Fitting a nanobody to the helices of a sugar transporter subunit

How do you grip a helical surface where charged and polar side chains are mixed in with greasy ones? Helices spend most of their backbone hydrogen bonds on themselves, so a binder must work largely with side chains, covering the nonpolar ones without stranding the polar ones away from water. Our target is the PTS lactose/cellobiose transporter subunit IIA from Bacillota, and our binder is a nanobody. Every structure and every effect on binding here comes from computation, with no experiment behind it.

Here is the target: MEQVAMELISKSGEARSLAFQALQEAKAGRTDEAALLMKESLICSKQAHKAQSKLLFSESEGNKTEITVLLIHAQDHLMNSLLAQELIKEIIELHESKADKSN

And here is the starting nanobody: EVQLQESGGGLVQAGGSLRLSCAASGSTISGYEMGWYRQAPGKQREVVAVILSSGSGYYVDSVKGRFTISRDNAKNTVYLQMNSLKPEDTAVYYCNVIIGGPGIRQEWGKGTLVTVSS

Backbone model:
């Protein structure tokens, strides 16, 4: 169903955007704002996971899911957004550690 | 940095048509995946159509067959043609980047209001 793929794409894009915004806030020294934005990013990716989980549950009940190029594209979006979140979290932690030592 | 300006909303009777425009500036959007979203009063913003860089469009079920997303890369603009409008299509419509280049963020504009009267 194209609706699930589109939801995956849109929520993954929003999660990625929020994570990059969090990085910019952290670089500006606004650690609390960065943490809030990362939390919002995680909420978006959980919504994408819920959409994906509905497909898995439907298949376990015997309903066929047609694999389309759009669905594969949506899955790539989800995986890339999850990786970006993990890397940005590490970059923020590294940045904050260096700032403490350098100052 | 890409800046997006939505336009083309208005008041229309049920069964009518409108064409929304999303003009981009500051960067070319020819390689980007773009989306149209809408937010009805009291509801969360939802995607209604997606267009790939190839020009292929995809739609949610509630608008499929009625709405057409298109792009004109020479004008750096994305369009949403809305036909057979229904009162439940009443919302503020937004365009935004779904997949763009490095450093491109989803920043929401003011949108354009579409009101469909019965």
């Amino acid at each position: 169903m194209e609706q699930v793929a589109m939801e995956l794409i849109s929520k993954s894009g929003e999660a990625r955007s929020l994570a990059f915004q969090a990085l910019q806030e952290a670089k500006a020294g606004r650690t609390d704002e960065a943490a809030l934005l990362m939390k919002e990013s995680l909420i978006c990716s959980k919504q994408a996971h819920k959409a994906q989980s509905k497909l898995l549950f439907s298949e376990s009940e015997g309903n066929k899911t047609e694999i389309t190029v759009l669905l594969i594209h949506a899955q790539d979006h989800l995986m890339n957004s999850l990786l970006a979140q993990e890397l940005i979290k590490e970059i923020i932690e590294l940045h904050e550690s260096k700032a403490d030592k350098s100052n | 940095e890409v800046q997006l300006q939505e336009s083309g909303g208005g008041l229309v009777q049920a069964g009518g048509s409108l064409r929304l425009s999303c003009a981009a500036s500051g960067s070319t959007i020819s390689g980007y995946e773009m989306g149209w979203y809408r937010q009805a009063p009291g509801k969360q913003r939802e995607v209604v159509a997606v267009i790939l860089s190839s020009g292929s469009g995809y739609y949610v079920d509630s608008v499929k067959g009625r709405f057409t997303i298109s792009r004109d890369n020479a004008k750096n603009t994305v369009y949403l043609q809305m036909n057979s409008l229904k009162p439940e299509d009443t919302a503020v419509y937004y365009c935004n980047v779904i997949i763009g280049g490095p450093g491109i963020r989803q920043e929401w504009g003011k949108g354009t209001l579409v009101t469909v009267s019965s």

Residues are numbered sequentially along each chain, without an antibody numbering scheme. All mutations are in the binder, and each trial is compared with the best design so far, which we call the baseline.

We begin with Y59F, which removes a hydroxyl in CDR2. The starting design has no reliable placement on the target, so we cannot say what Y59 touches. Given Y59F, the model would expect essentially unaltered binding. The variant has no reliable placement either, and we keep the baseline.

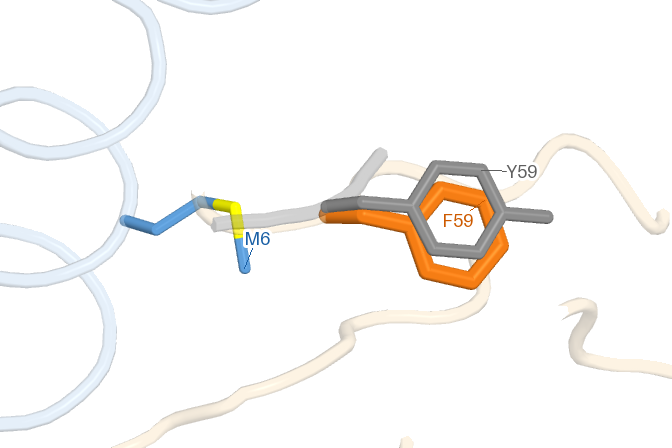
Y59F near target M6, with the old side chain in gray, the new one in orange and target residues in blue. In every panel, a dashed line is a polar contact in that particular model; the text follows the consensus of the predictions, so the two can differ.

Next we pair Y58K in CDR2 with Q106H in CDR3, neither position having known contacts. The pair is predicted to be unfavorable for binding. The complex remains uncertain, so we cannot blame either mutation, and both are dropped.

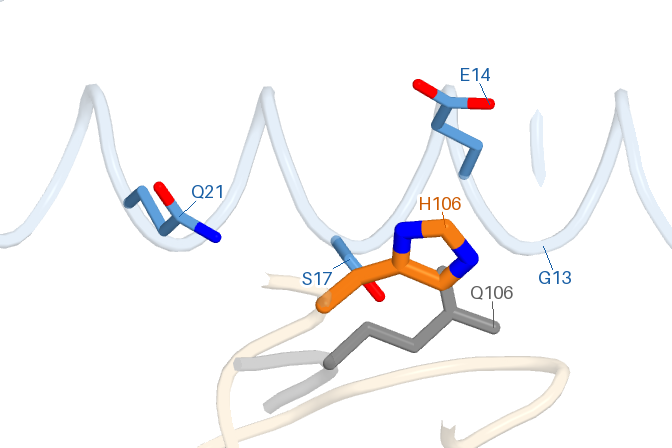
Q106H with target G13, E14, S17 and Q21.

E33Y replaces a CDR1 acid, its partners still unknown, with an aromatic ring. In silico, this should lower affinity for the target. There are no trustworthy contacts to explain why, and E33 stays.

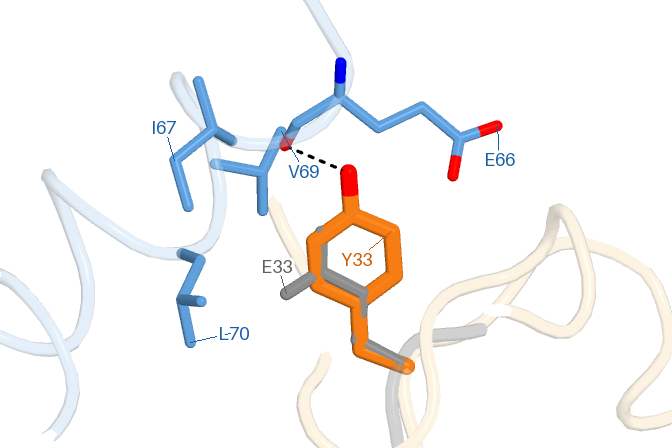
E33Y with target E66, I67, V69 and L70, the old binder laid onto the new pose.

R105L exchanges a CDR3 arginine, also without assigned contacts, for leucine. The binder bearing R105L is predicted to stick better than the baseline. We now have a credible pose, with L105 resting against target F20 and Q21. A nonpolar side chain probably suits that phenyl ring and costs less to take out of water. This becomes our baseline.

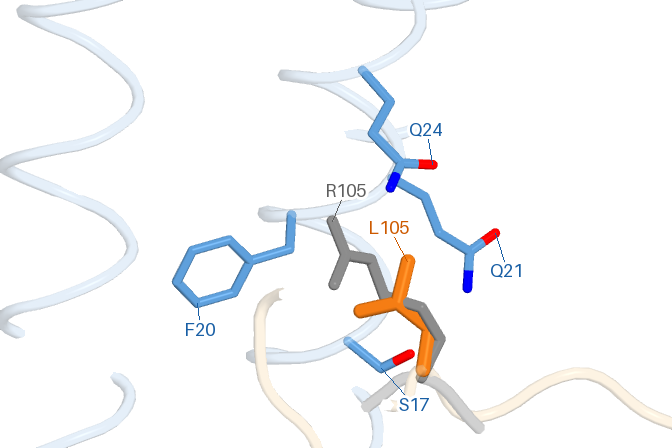
R105L with target S17, F20, Q21 and Q24.

Now we try E33Q with Y59D. In the baseline, E33 hydrogen-bonds to target H73 and H77 and lies against H73, while Y59 only grazes target E2 and M6. With these two, modelled binding gets much worse, and the pose becomes uncertain. Neutralizing E33 could weaken its histidine bonds, or D59 could repel E2; we cannot separate the two, and keep neither.

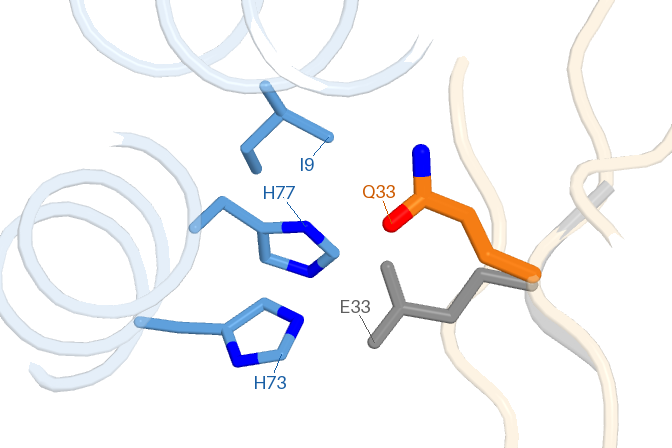
E33Q with target I9, H73 and H77.

E33W, on its own, puts tryptophan in place of the glutamate that bridges target H73 and H77. Given E33W, the model would expect greatly diminished binding. No dependable pose remains. The bulky indole presumably cannot stand in for a carboxylate that accepts hydrogen bonds from two histidines, so we discard it.

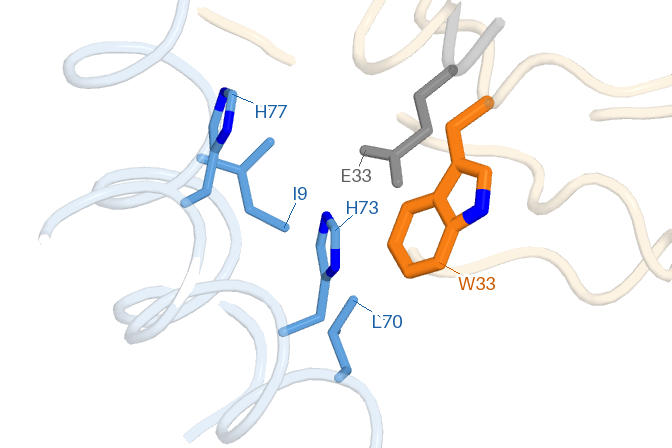
E33W with target I9, L70, H73 and H77.

We return to E33Y, this time with G100N in CDR3. E33 holds the histidine pair, and the backbone of G100 hydrogen-bonds to target R16. The combination is computed to be strongly unfavorable, and it has no clear placement. Losing the carboxylate is again a plausible cause, though asparagine might also disturb the loop. The baseline stands.

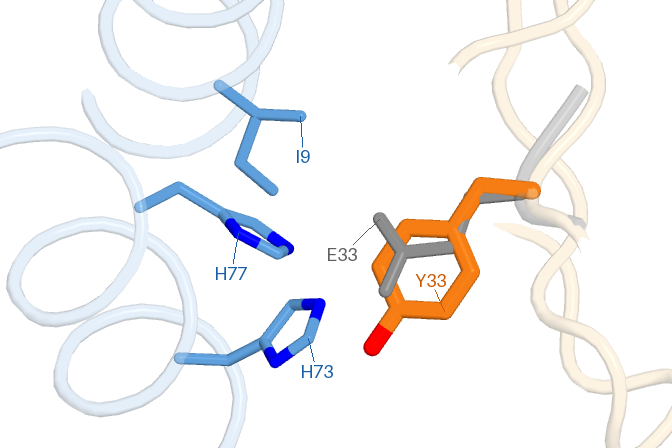
E33Y with target I9, H73 and H77, the variant laid onto the earlier design's pose.

The next trial combines L52M in CDR2 with Q106G. L52 just brushes target H73. Q106 lies against target E14 and S17, and its backbone hydrogen-bonds to S17 and Q21. In silico, the pair should raise affinity substantially.

M52 now packs against H73, while G106 keeps only the backbone bond to Q21. Nearby, the binder's G100 and L105 gain backbone bonds to target S17 and Q21 respectively, and L105 reaches target Q24. Flexible methionine may fit the histidine better, and glycine may let CDR3 settle along the helix. We cannot divide the credit, and both go into the baseline.

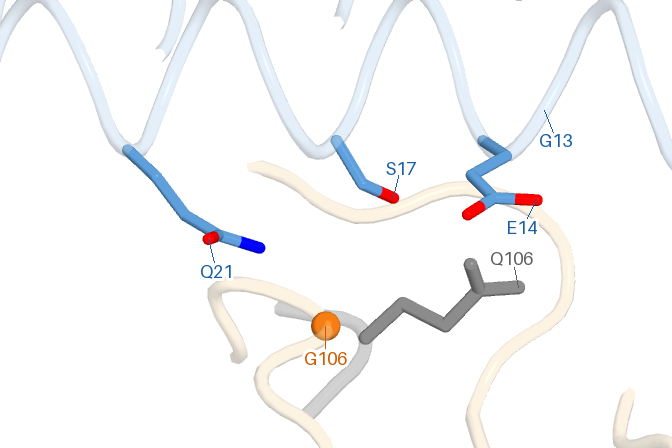
Q106G with target G13, E14, S17 and Q21.

Consider E33D with L105E. E33 bonds to the two target histidines, while L105 covers target F20 and Q24 and makes a backbone bond to Q21. The binder bearing both is predicted to stick far worse than the baseline, and its pose is unresolved. Aspartate may be too short to reach both histidines, and glutamate puts a charge where leucine met a ring. Either could be responsible, and neither is kept.

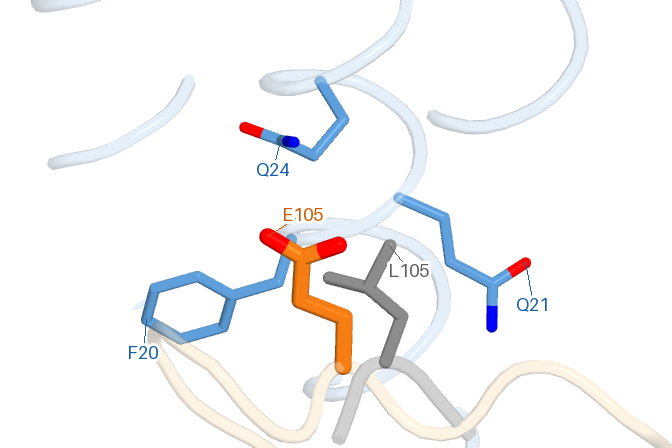
L105E with target F20, Q21 and Q24.

Within CDR3, we try I99D with G106V. I99 sits against target G13, R16 and H77, and G106 has its backbone bond to Q21. When it comes to this pair, predicted binding gets much worse.

D99 does form a salt bridge with R16 and still touches H77, and the binder's Y37 gains contact with target S10. But V106 merely skims S17, the backbone bonds of G100, G106 and L105 to S17 and Q21 disappear, and the binder's P102 leaves F20. One new salt bridge apparently cannot pay for an unseated loop, whichever mutation unseats it. We drop both.

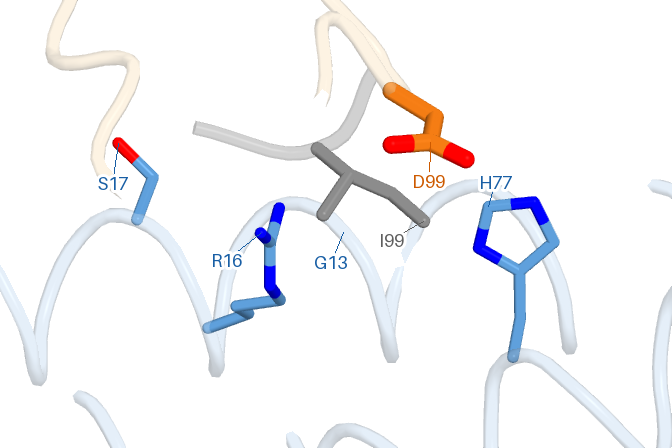
I99D with target G13, R16, S17 and H77.

G101A adds a methyl group to a CDR3 residue that has only a glancing contact with target F20. Given G101A, the model would expect binding to be about unaltered. Alanine makes the same faint contact, so the methyl seems to add nothing useful, and we stay with glycine.

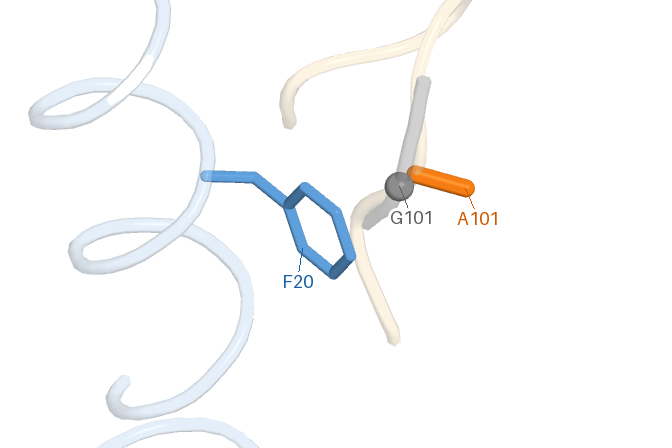
G101A with target F20.

Y58D swaps a tyrosine that rests on target M6 and L70 for a small acid. Y58D is predicted to be strongly unfavorable, and the model can no longer place the binder with confidence. A carboxylate may be costly beside those nonpolar residues, with the target's acidic E2 also in the vicinity. We keep Y58.

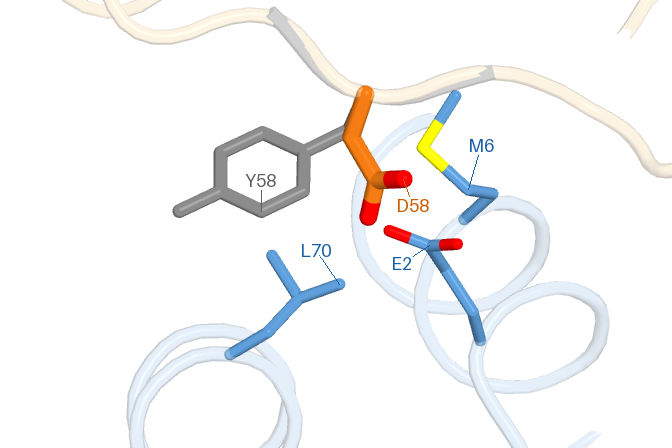
Y58D with target E2, M6 and L70, the variant laid onto the earlier design's pose.

G106T alone gives a branched side chain to the glycine whose backbone bonds to target Q21. In silico, it should lower affinity sharply. Threonine hardly meets Q21, and its neighbors suffer too: L105 loses its packing on F20 and Q24, and the binder's E107 loses Q21. This suggests that the loop needs glycine's small size or flexibility to lie close, so G106 stays.

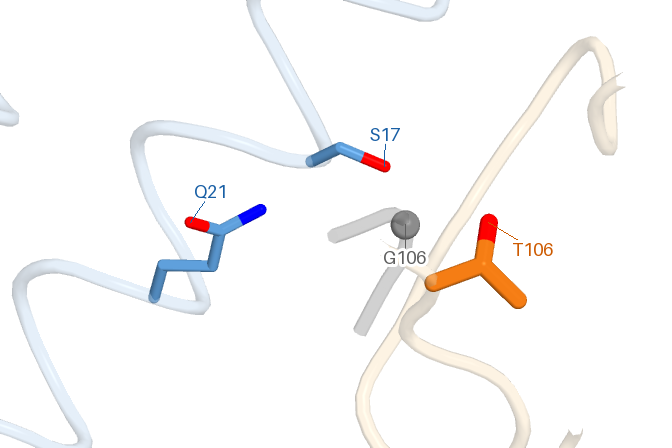
G106T with target S17 and Q21.

L105Q puts a polar amide in place of the leucine that covers target F20 and Q24. The binder bearing L105Q is expected to stick worse than the baseline. Glutamine preserves the backbone bond to Q21 and the contact with Q24, but gives up F20. That points to the ring as what makes leucine valuable, and we retain it.

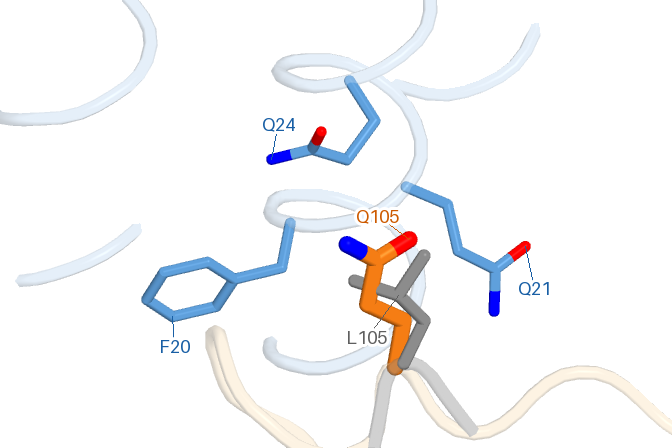
L105Q with target F20, Q21 and Q24.

Now take M52F with G106M, where M52 leans on target H73 and G106 bonds to Q21. With this pair, computed binding gets much worse. Yet F52 touches both L70 and H73, and M106 packs on target G13 and E14, with backbone bonds to S17 and Q21. The cost appears elsewhere, as I99 loses G13 and R16 and G100 loses its bond to S17. Added bulk may displace the loop even while making contacts of its own. Both mutations are dropped.

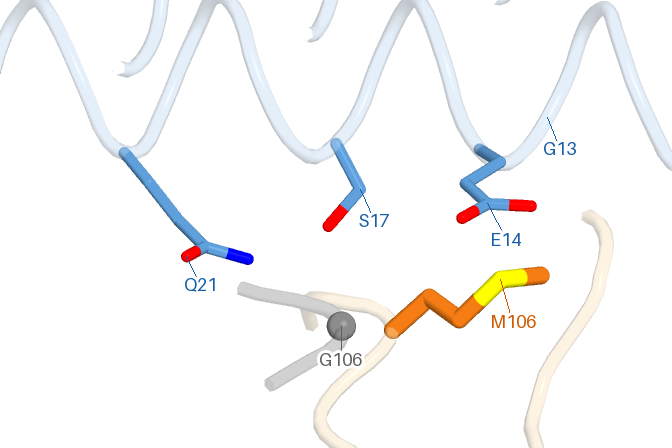
G106M with target G13, E14, S17 and Q21.

Next, M52L restores the original leucine at the H73 contact, and L105K replaces the leucine on F20 and Q24. Given both, the model would expect diminished binding. L52 scarcely reaches H73, and K105 holds Q21 and Q24 but misses F20, as glutamine did. Either loss could matter, and the baseline is unchanged.

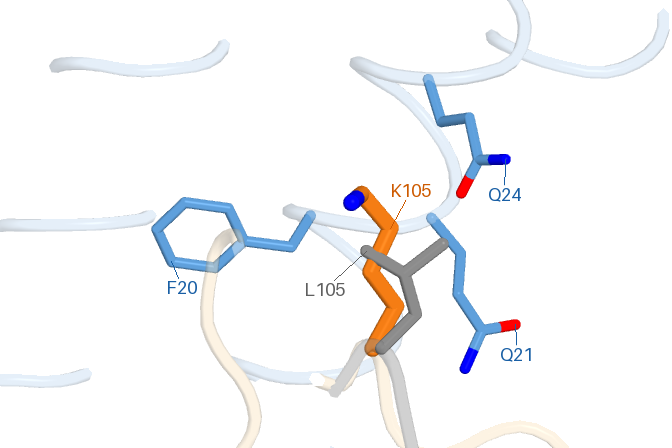
L105K with target F20, Q21 and Q24.

I99G removes the side chain that packs against target G13, R16 and H77. I99G is predicted to be favorable for binding. Those contacts go, and a backbone bond to S17 now comes from G99 instead of G100. The contacts alone do not explain the gain, though glycine may let the loop approach the helix with less strain. This is our new baseline.

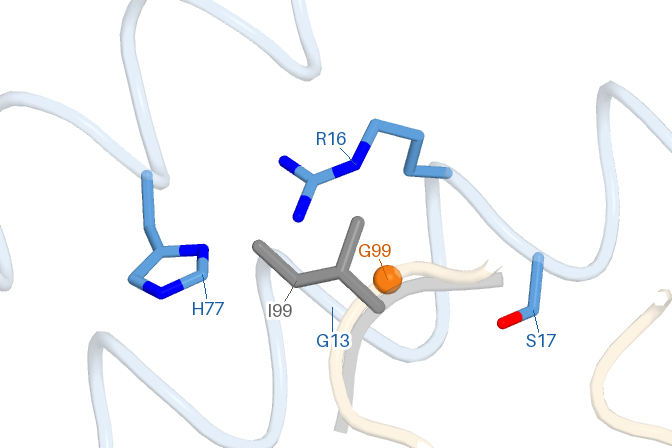
I99G with target G13, R16, S17 and H77.

S53P introduces a rigid residue at a CDR2 position with no consistent target contact. In silico, it should not appreciably alter affinity. Proline finds no partner either, which may be why it is tolerated, and we keep serine.

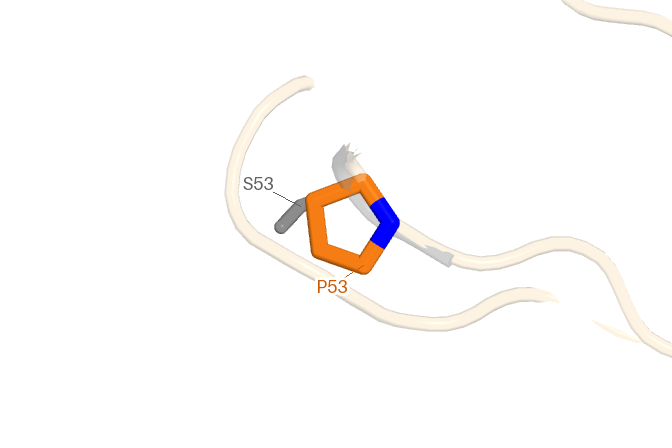
S53P, with no target residue close enough to be drawn.

Y58S trims the tyrosine on target M6 and L70 to a small, neutral residue. The binder bearing Y58S is predicted to stick about as well as the baseline. Serine keeps L70 but loses M6, and the binder's D61 comes close to the like-charged target E2. The ring seems dispensable here, which suggests that aspartate's earlier problem was its charge, although that baseline still had I99. We leave Y58 in place.

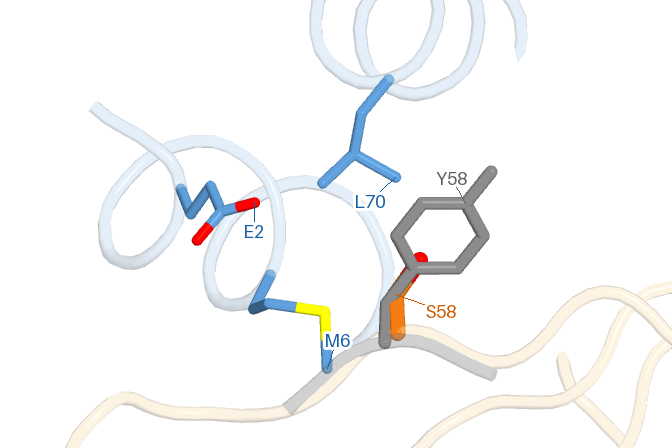
Y58S with target E2, M6 and L70.

The best design overall carries L52M, I99G, R105L and Q106G. It is predicted to bind far better than the start, with moderate confidence in the modelled interface.

Here is its sequence: EVQLQESGGGLVQAGGSLRLSCAASGSTISGYEMGWYRQAPGKQREVVAVIMSSGSGYYVDSVKGRFTISRDNAKNTVYLQMNSLKPEDTAVYYCNVIGGGPGILGEWGKGTLVTVSS

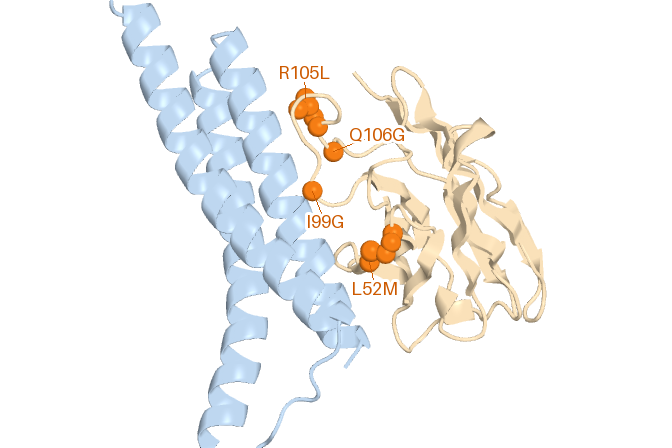
The whole final complex, with the target in pale blue, the binder in pale orange and side chains that differ from the start as orange spheres.

So what does this target want? The predictions favor glutamate at binder position 33, bridging target H73 and H77, and a nonpolar leucine at 105, covering target F20. They favor glycines at 99 and 106, whose backbones bond to target S17 and Q21. Methionine at 52 fits against H73, although it was never tested alone.

Other contacts complete the modelled interface, most of them untested. The binder's V47, V50, Y58 and V60 surround target M6, I98 meets target I9, P102 shares F20, and E107 rests on Q21. Binder D61 makes a backbone bond to target Q3, and K64 forms a salt bridge with target E2.

The predictions argue against aromatic rings at 33, an acid at 58, polar or charged replacements at 105, and branched or bulky side chains at 106. Above all, they favor a CDR3 that lies close along the helix, even when that means giving up side-chain contacts.